# Reviewing a nanobody against a Chthoniobacterales response regulator

An asparagine on a helix, flanked by hydrophobic side chains and arginines, marked the site studied on this target, a response regulator transcription factor from a Chthoniobacterales bacterium. All structures were models of the complex, and all binding outcomes were predicted from them rather than measured.

Target sequence: MRVLIADDERAFATTFADLLRSCGHEVVDVVFSGLDAIRSYHRHRPDVVLMDFNMARLNGLTACRNILSSDPAGRIIFLTGVSNAADLDPLLSGAIASLRKPIKVQELEDVLRNLQGGPAAPAQADGK

Starting nanobody: EVQLVESGGGLVQAGGSLRLSCVASGITLSNDALAWYRQPPGNERDWVATIHEDEAVYADSVKGRFTVSRDNAKNTLYLQMNSLEPEDTATYYCWDINHQIWGQGTLVTVSS

Predicted starting complex, target first:
Amino acid sequence: MRVLIADDERAFATTFADLLRSCGHEVVDVVFSGLDAIRSYHRHRPDVVLMDFNMARLNGLTACRNILSSDPAGRIIFLTGVSNAADLDPLLSGAIASLRKPIKVQELEDVLRNLQGGPAAPAQADGK
Amino acid sequence: EVQLVESGGGLVQAGGSLRLSCVASGITLSNDALAWYRQPPGNERDWVATIHEDEAVYADSVKGRFTVSRDNAKNTLYLQMNSLEPEDTATYYCWDINHQIWGQGTLVTVSS
Repeated sequence: MRVLIADDERAFATTFADLLRSCGHEVVDVVFSGLDAIRSYHRHRPDVVLMDFNMARLNGLTACRNILSSDPAGRIIFLTGVSNAADLDPLLSGAIASLRKPIKVQELEDVLRNLQGGPAAPAQADGK
Repeated sequence: EVQLVESGGGLVQAGGSLRLSCVASGITLSNDALAWYRQPPGNERDWVATIHEDEAVYADSVKGRFTVSRDNAKNTLYLQMNSLEPEDTATYYCWDINHQIWGQGTLVTVSS
């Protein structure tokens, strides 16, 4: 699966990229800001974005909204340390899932495996 | 009451320039992430550019020709469009991402 990682914690992002590569995924880019996530998404058109929700400058929700406004079929998974439950709701954000840090590899692989088994349709299309 | 109002669209020949404006009322743009989108006739809305603070990113199709900027004193977002091509013909919208508010759009027509 072609994966874009966006997280402003550089050590986490690069280590996580290496882990995903060892699992057989292609990490097309690792970026450290929401603006770079937007640009990198449009350049690489990944199969999925792993997006840190709490990036310091332009946060993950804002980047997600920007991406989905031009690509409604985009698949974004938030990575979060603390839940802002309303903003994480797929009906409000448009993301397909949220995973709480620290990320369990098996939990992530289960989510990614479900995406590989089907078309890039939104999971649970409840009117967003 | 919150509004974004675009202006500055019109008919221009290929190779020409236009500057679009997006004036906000009821909100302050200075700390928001702001974007320009365009919708060509009969097609889906395309991302053009996003600006946050003093940084901007552009779609590859407009990079080097378009510049986004803002004037916080006038609460206005700008899109300077140079070297216009017929493919740039679209209705241009500004969008405040943080408040999730769209403008009404301004039509740009580029003729050969």

Residues were numbered sequentially along each chain, not by an antibody scheme. At the start, binder Tyr37, Trp47 and Thr50 hydrogen-bonded to that asparagine, target Asn66. Of the nanobody's binding loops, CDR2 covered target Leu35, Arg57 and Leu58, while CDR3 lay along the helix bearing target Thr62, Arg65 and Ser69. Each mutant was made from the working design, the best found up to that point.

## 1. Ala35, Thr50 and His52

Changing binder Ala35 to Ser, Thr50 to Met and His52 to Val gave a predicted loss. In CDR2, Thr50 had hydrogen-bonded to target Asn66, and His52 had rested against target Leu35, Arg57 and Leu58. Binder Ala35, in CDR1, had only grazed the asparagine. The mutant could not be placed reliably on the target, so its contacts were unknown, though losing the threonine hydroxyl was one plausible cost.

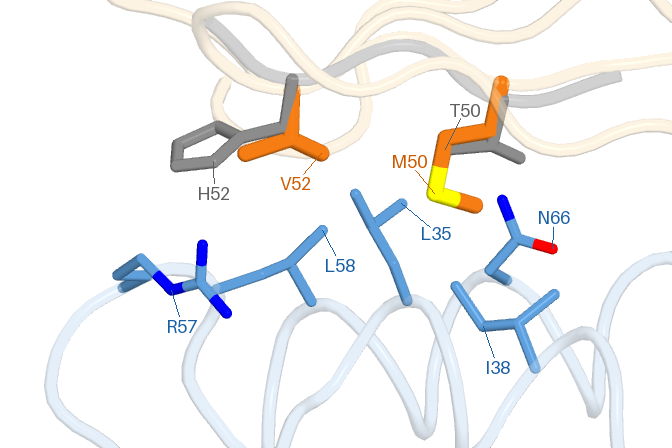
Binder Thr50 to Met and His52 to Val, overlaid on the earlier pose, with old side chains in gray, new ones in orange and target Leu35, Arg57, Leu58 and Asn66 in blue. Only one of the repeated predictions is pictured each time, with dashes for its possible hydrogen bonds; the text follows the consensus of the predictions, so the two can differ.

## 2. Val57

The single CDR2 substitution Val57 to Phe ranked worse. The valine had sat against target Leu35 and Arg39, and no dependable complex emerged with phenylalanine. Since both side chains are hydrophobic, the likelier problem was shape: a ring may not have fitted where a short branched group did.

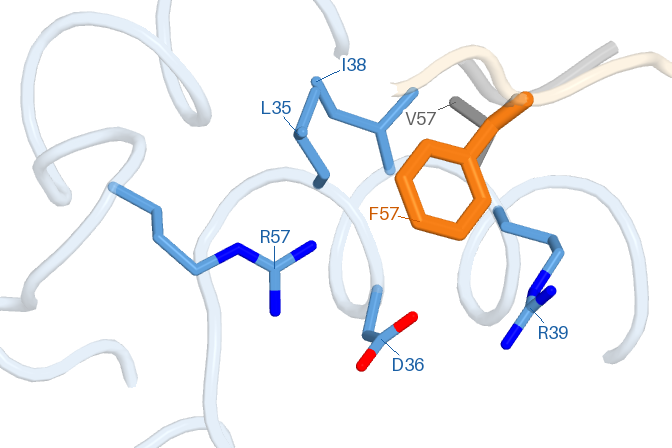
Binder Val57 to Phe beside target Leu35, Asp36, Ile38 and Arg39.

## 3. Ala35 and Thr50

The predicted effect of binder Ala35 to His with Thr50 to Ile was negative. Both original residues had been near target Asn66. Isoleucine kept threonine's branching but could not supply its hydrogen bond, and histidine added bulk nearby. Either might have disturbed the fit, but the mutant's position was too uncertain to tell.

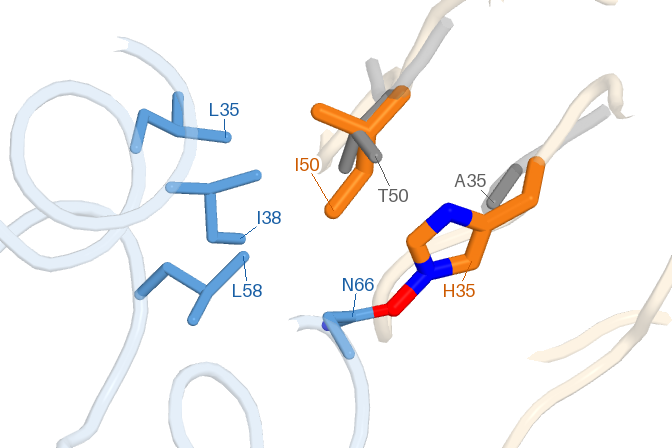
Binder Thr50 to Ile and Ala35 to His near target Leu35, Ile38 and Asn66.

## 4. Glu55 and Ile97

Binder Glu55 to Asp with Ile97 to Leu left the ranking about level, and neither was carried forward. In CDR2, the shorter aspartate kept the salt bridge to target Arg57 but lost contact with target Leu35. In CDR3, leucine lay against target Thr62 and Asn66, as isoleucine had. Binder Trp47 also picked up contact with target Arg39. Preserving the charge and the hydrophobic contact probably explained why so little changed.

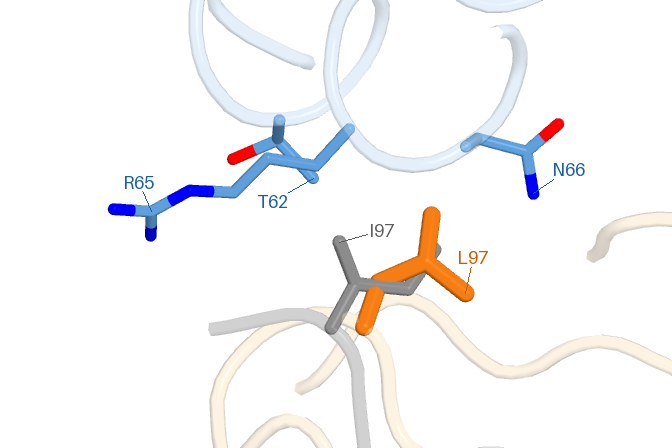
Binder Ile97 to Leu with target Thr62, Arg65 and Asn66.

## 5. Ala35, Thr50 and Glu55

A predicted loss followed from binder Ala35 to Val, Thr50 to Val and Glu55 to Ser. Valine has nearly the shape of threonine, but at position 50 it offered no hydroxyl to target Asn66, while serine had no charge to pair with target Arg57. With no trustworthy model of the complex, these possible costs could not be separated from the extra bulk at binder position 35.

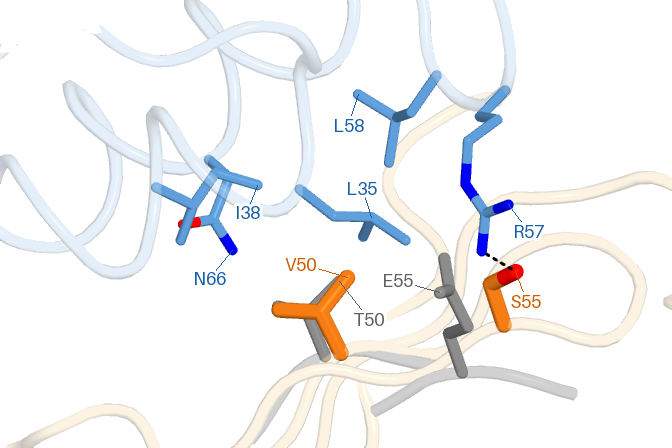
Binder Thr50 to Val and Glu55 to Ser near target Leu35, Arg57 and Asn66.

## 6. Thr50

On its own, binder Thr50 to Gln ranked worse. Threonine had both touched target Leu35 and hydrogen-bonded to target Asn66, whereas the mutant had no well-defined placement. Glutamine can also form hydrogen bonds, so polarity alone seemed insufficient. The position probably needed a polar group held close to the backbone.

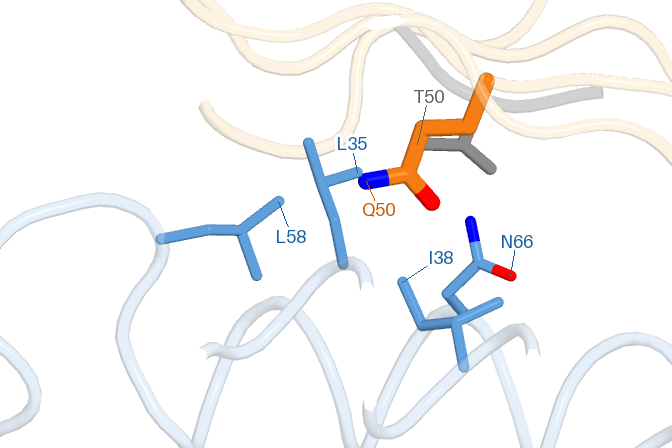
Binder Thr50 to Gln, overlaid on the earlier pose, with target Leu35, Ile38 and Asn66.

## 7. Thr50 and Glu55

Pairing binder Thr50 to Val with Glu55 to Ile had a negative predicted effect. Hydrophobic side chains might have suited target Leu35, which both original residues had touched, but they could provide neither the hydrogen bond to target Asn66 nor the salt bridge to target Arg57. That explanation remained an inference, because the new contacts were unresolved.

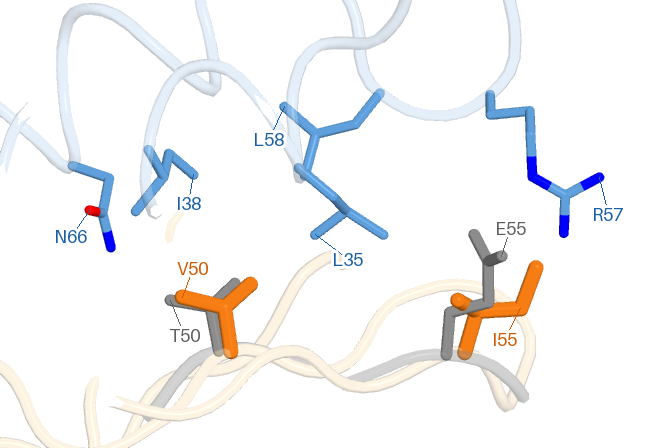
Binder Thr50 to Val and Glu55 to Ile beside target Leu35, Arg57 and Asn66.

## 8. Ala33, His52 and Val57

The mutant with binder Ala33 to Met, His52 to Leu and Val57 to Trp ranked worse. Ala33, in CDR1, had brushed target Leu58 and Thr62, and the other two had bordered target Leu35. No reliable arrangement was found. Tryptophan may have crowded position 57, as suspected for phenylalanine, although the longer methionine or the loss of the histidine ring could also have mattered.

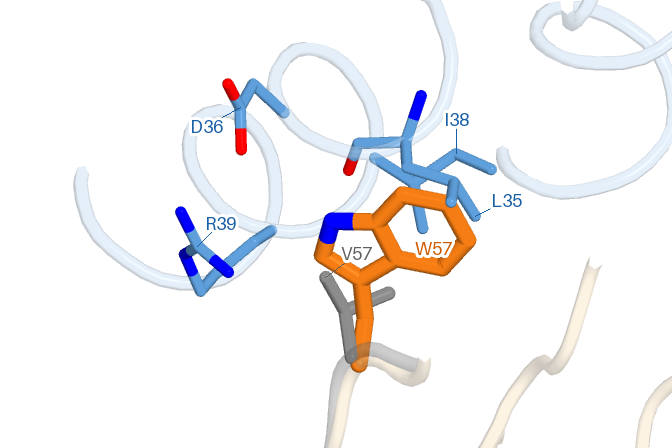
Binder Val57 to Trp, overlaid on the earlier pose, with target Leu35, Asp36, Ile38 and Arg39.

## 9. Thr50 and Glu55

For binder Thr50 to Leu with Glu55 to Thr, the prediction was a loss. The modeled complex was too doubtful to read, but the chemistry resembled that of mutant 7. Leucine had no polar group for target Asn66, and threonine, though polar, lacked the negative charge that had complemented target Arg57.

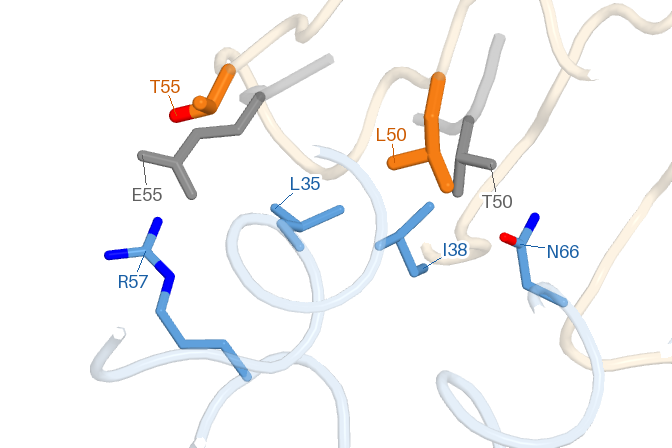
Binder Thr50 to Leu and Glu55 to Thr near target Leu35, Arg57 and Asn66.

## 10. Glu55, Val57 and Ile97

Together, binder Glu55 to His, Val57 to Ala and Ile97 to Tyr had a negative predicted effect. They removed an acid facing target Arg57, trimmed the side chain that had met target Leu35 and Arg39, and introduced a large ring where isoleucine had met target Thr62 and Asn66. The mutant's orientation was uncertain, and no single substitution could be blamed.

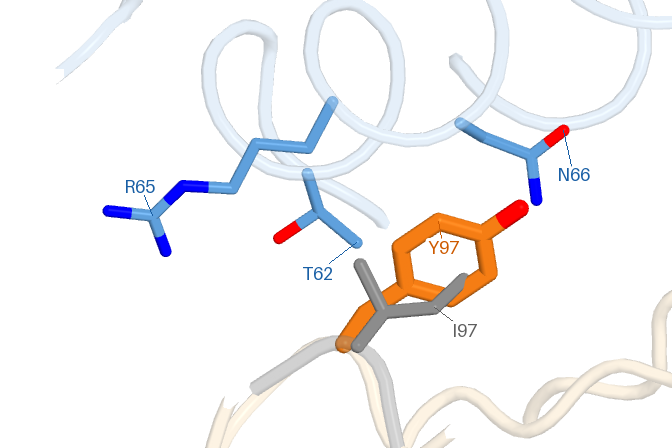
Binder Ile97 to Tyr, overlaid on the earlier pose, with target Thr62, Arg65 and Asn66.

## 11. Ala35, Thr50 and Asn98

Binder Ala35 to Gln, Thr50 to Leu and Asn98 to Asp ranked worse as a set. Asn98, in CDR3, had lightly touched target Thr62 and Arg65, so an acid there might have attracted the arginine. No credible complex was available to show this, and the other substitutions again added bulk and removed a hydroxyl near target Asn66.

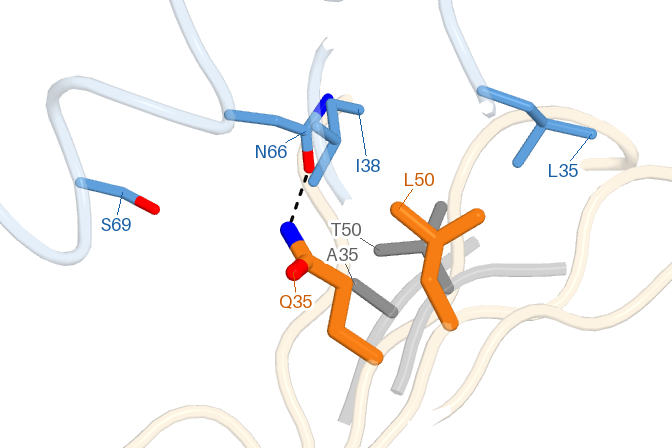
Binder Thr50 to Leu and Ala35 to Gln with target Leu35, Ile38, Asn66 and Ser69.

## 12. Ile97, Asn98 and Gln100

The CDR3 substitutions Ile97 to Gln, Asn98 to Trp and Gln100 to Glu produced a predicted loss, leaving the starting nanobody as the working design. Gln100 had hydrogen-bonded to target Arg65, and glutamate could in principle have formed a salt bridge there. The mutant's contacts could not be established, however. Any benefit may have been outweighed by the bulky tryptophan or by altered packing against target Thr62 and Asn66.

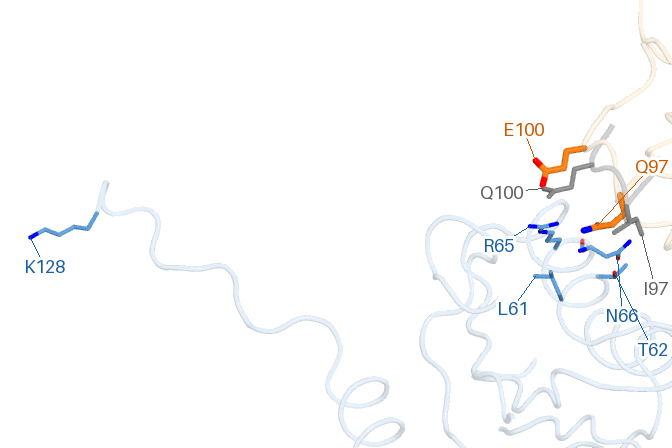
Binder Ile97 to Gln and Gln100 to Glu near target Thr62, Arg65 and Asn66.

## 13. Ala56 and Tyr58

The CDR2 substitutions Ala56 to Ser and Tyr58 to Gln gave a predicted gain, and both entered the working design. Neither original residue had made steady contact with the target, and their replacements only grazed target Leu35 and Arg39, respectively. Elsewhere, binder Trp47 gained contact with target Arg39, while binder Gln100 lost its hydrogen bond to target Arg65. These contacts did not explain the gain well, since the same Trp47 contact had appeared in the neutral mutant 4.

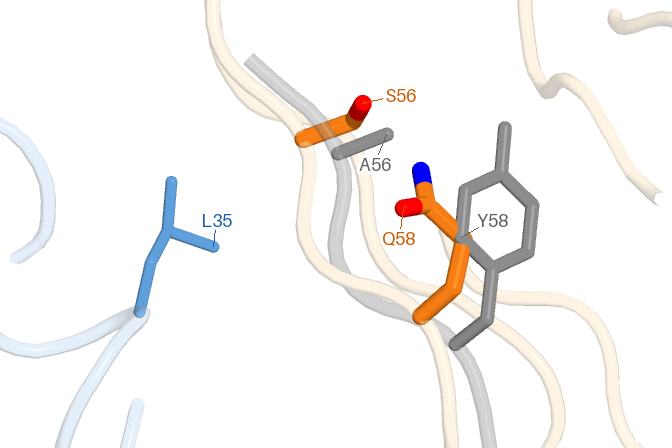
Binder Ala56 to Ser and Tyr58 to Gln with target Leu35.

## 14. Ser56, Val57 and Trp95

With binder Ser56 to Pro, Val57 to Asn and Trp95 to Phe, the mutant ranked far worse than the new working design. Val57 had lain against target Leu35 and Arg39, and Trp95, in CDR3, against target Arg65, Asn66 and Ser69. No convincing placement survived. Proline may have strained CDR2 and asparagine may have suited the leucine poorly, while the effect of the smaller ring at position 95 was not isolated.

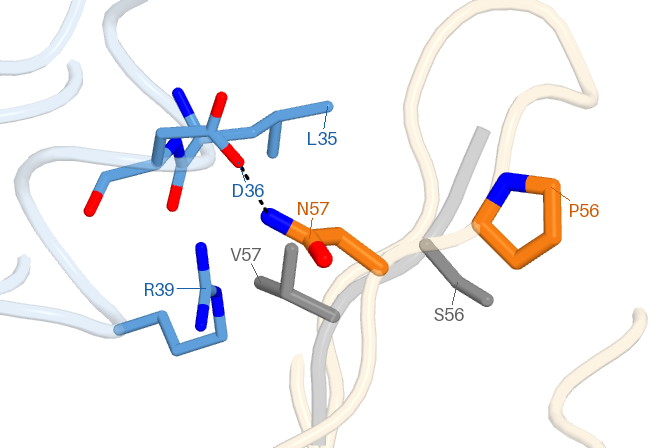
Binder Val57 to Asn and Ser56 to Pro beside target Leu35, Asp36 and Arg39.

## 15. Thr28, His52 and Ile97

The predicted effect of binder Thr28 to Ser, His52 to Phe and Ile97 to Thr was positive, and all three were carried forward. In the preceding working design, His52 had packed only against target Leu58, whereas the more hydrophobic phenylalanine also reached target Leu35 and Arg57. Binder Thr97 kept isoleucine's contacts with target Thr62 and Asn66, added target Arg65 and hydrogen-bonded to the asparagine. Position 28, in CDR1, made no steady contact before or after, so the other two substitutions were the likelier contributors, though neither was tested alone.

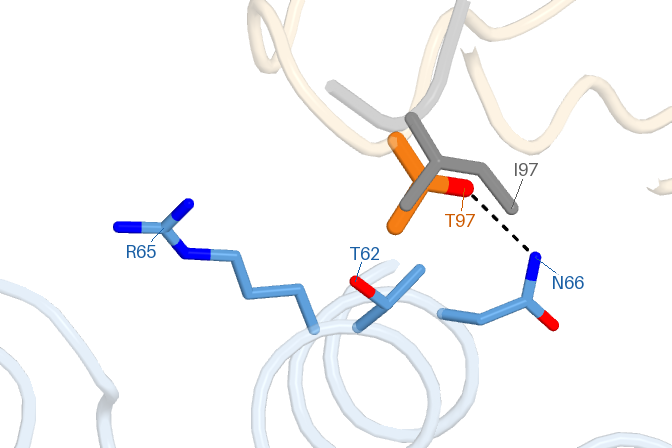
Binder Ile97 to Thr with target Thr62, Arg65 and Asn66.

## 16. Ala33 and Glu53

Binder Ala33 to Ser with Glu53 to Pro brought a large predicted loss. In the working design, Glu53 had formed a salt bridge with target Arg57, and Ala33 had just reached target Leu58 and Thr62. Proline removed the charge and may have distorted CDR2, while serine added polarity near a leucine. The resulting model was too uncertain to distinguish these causes.

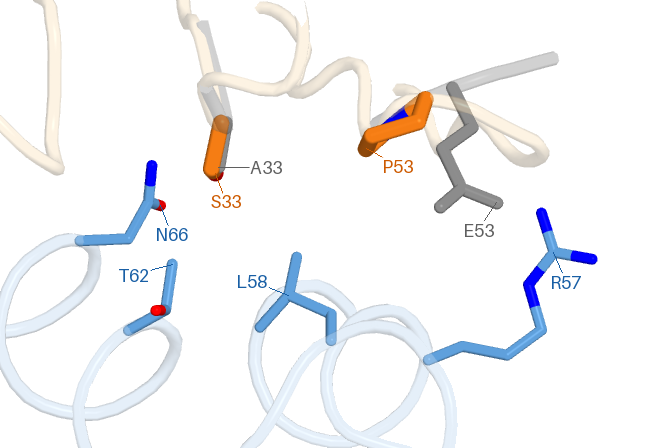
Binder Ala33 to Ser and Glu53 to Pro, overlaid on the earlier pose, with target Arg57, Leu58 and Thr62.

## 17. Trp95

The single CDR3 substitution Trp95 to Gln ranked far better and was kept. Tryptophan had rested against target Ser69, and glutamine hydrogen-bonded to it instead. Binder Tyr37 exchanged its own hydrogen bond to that serine for packing, while binder Ala33 and Thr50 gained packing against target Leu58 and Ile38, respectively. The smaller, polar side chain probably matched the serine better and may have let the neighboring surfaces settle closer together.

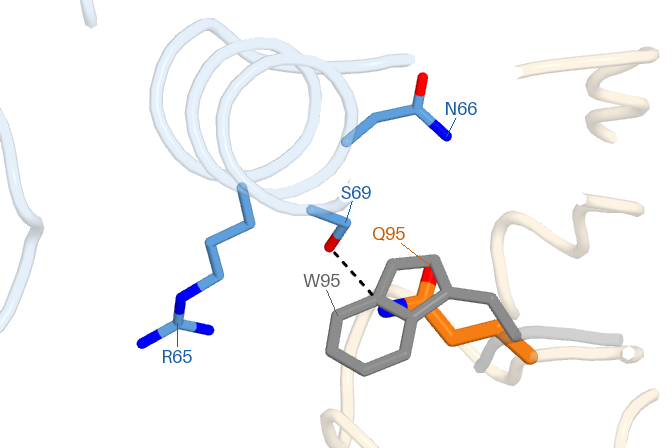
Binder Trp95 to Gln with target Arg65, Asn66 and Ser69.

## The final design and what the predictions favored

Mutant 17 was the best design overall, with a confidently modeled interface and a large predicted gain over the start. It carried Thr28 to Ser, His52 to Phe, Ala56 to Ser, Tyr58 to Gln, Trp95 to Gln and Ile97 to Thr.

Final nanobody: EVQLVESGGGLVQAGGSLRLSCVASGISLSNDALAWYRQPPGNERDWVATIFEDESVQADSVKGRFTVSRDNAKNTLYLQMNSLEPEDTATYYCQDTNHQIWGQGTLVTVSS

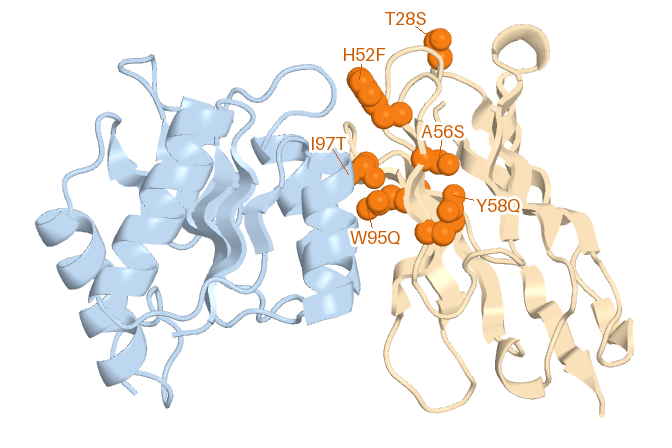
The final complex, with the target in pale blue, the binder in pale orange and side chains that differ from the start as orange spheres.

Along the helix bearing target Asn66 and Ser69, the predictions favored hydrogen-bonding side chains: binder Tyr37 and Thr50 for the asparagine, and Gln95, the only gain traced to a single substitution, for the serine. A compact Thr97 fitted beside them, although its hydrogen bond was absent from the final model, and binder Asn98 and Gln100 met target Arg65.

Over target Leu35, Ile38 and Leu58, they favored hydrophobic cover, with rings at binder positions 47 and 52 and the smaller Ala33 and Val57 alongside. The arginines at the edge were matched by acids, with binder Glu53, Asp54 and Glu55 around target Arg57, and binder Asp60 at target Arg43. Binder Lys63 also lay near that last arginine, a possible repulsion that went untested.

The clearest things to avoid were a longer side chain at binder position 50 and a ring at position 57, each unfavorable as a single substitution. Every mutant that replaced Thr50 or Val57 ranked worse. So did those that put proline in CDR2 or removed the acid at position 55, although that evidence came only from combined substitutions.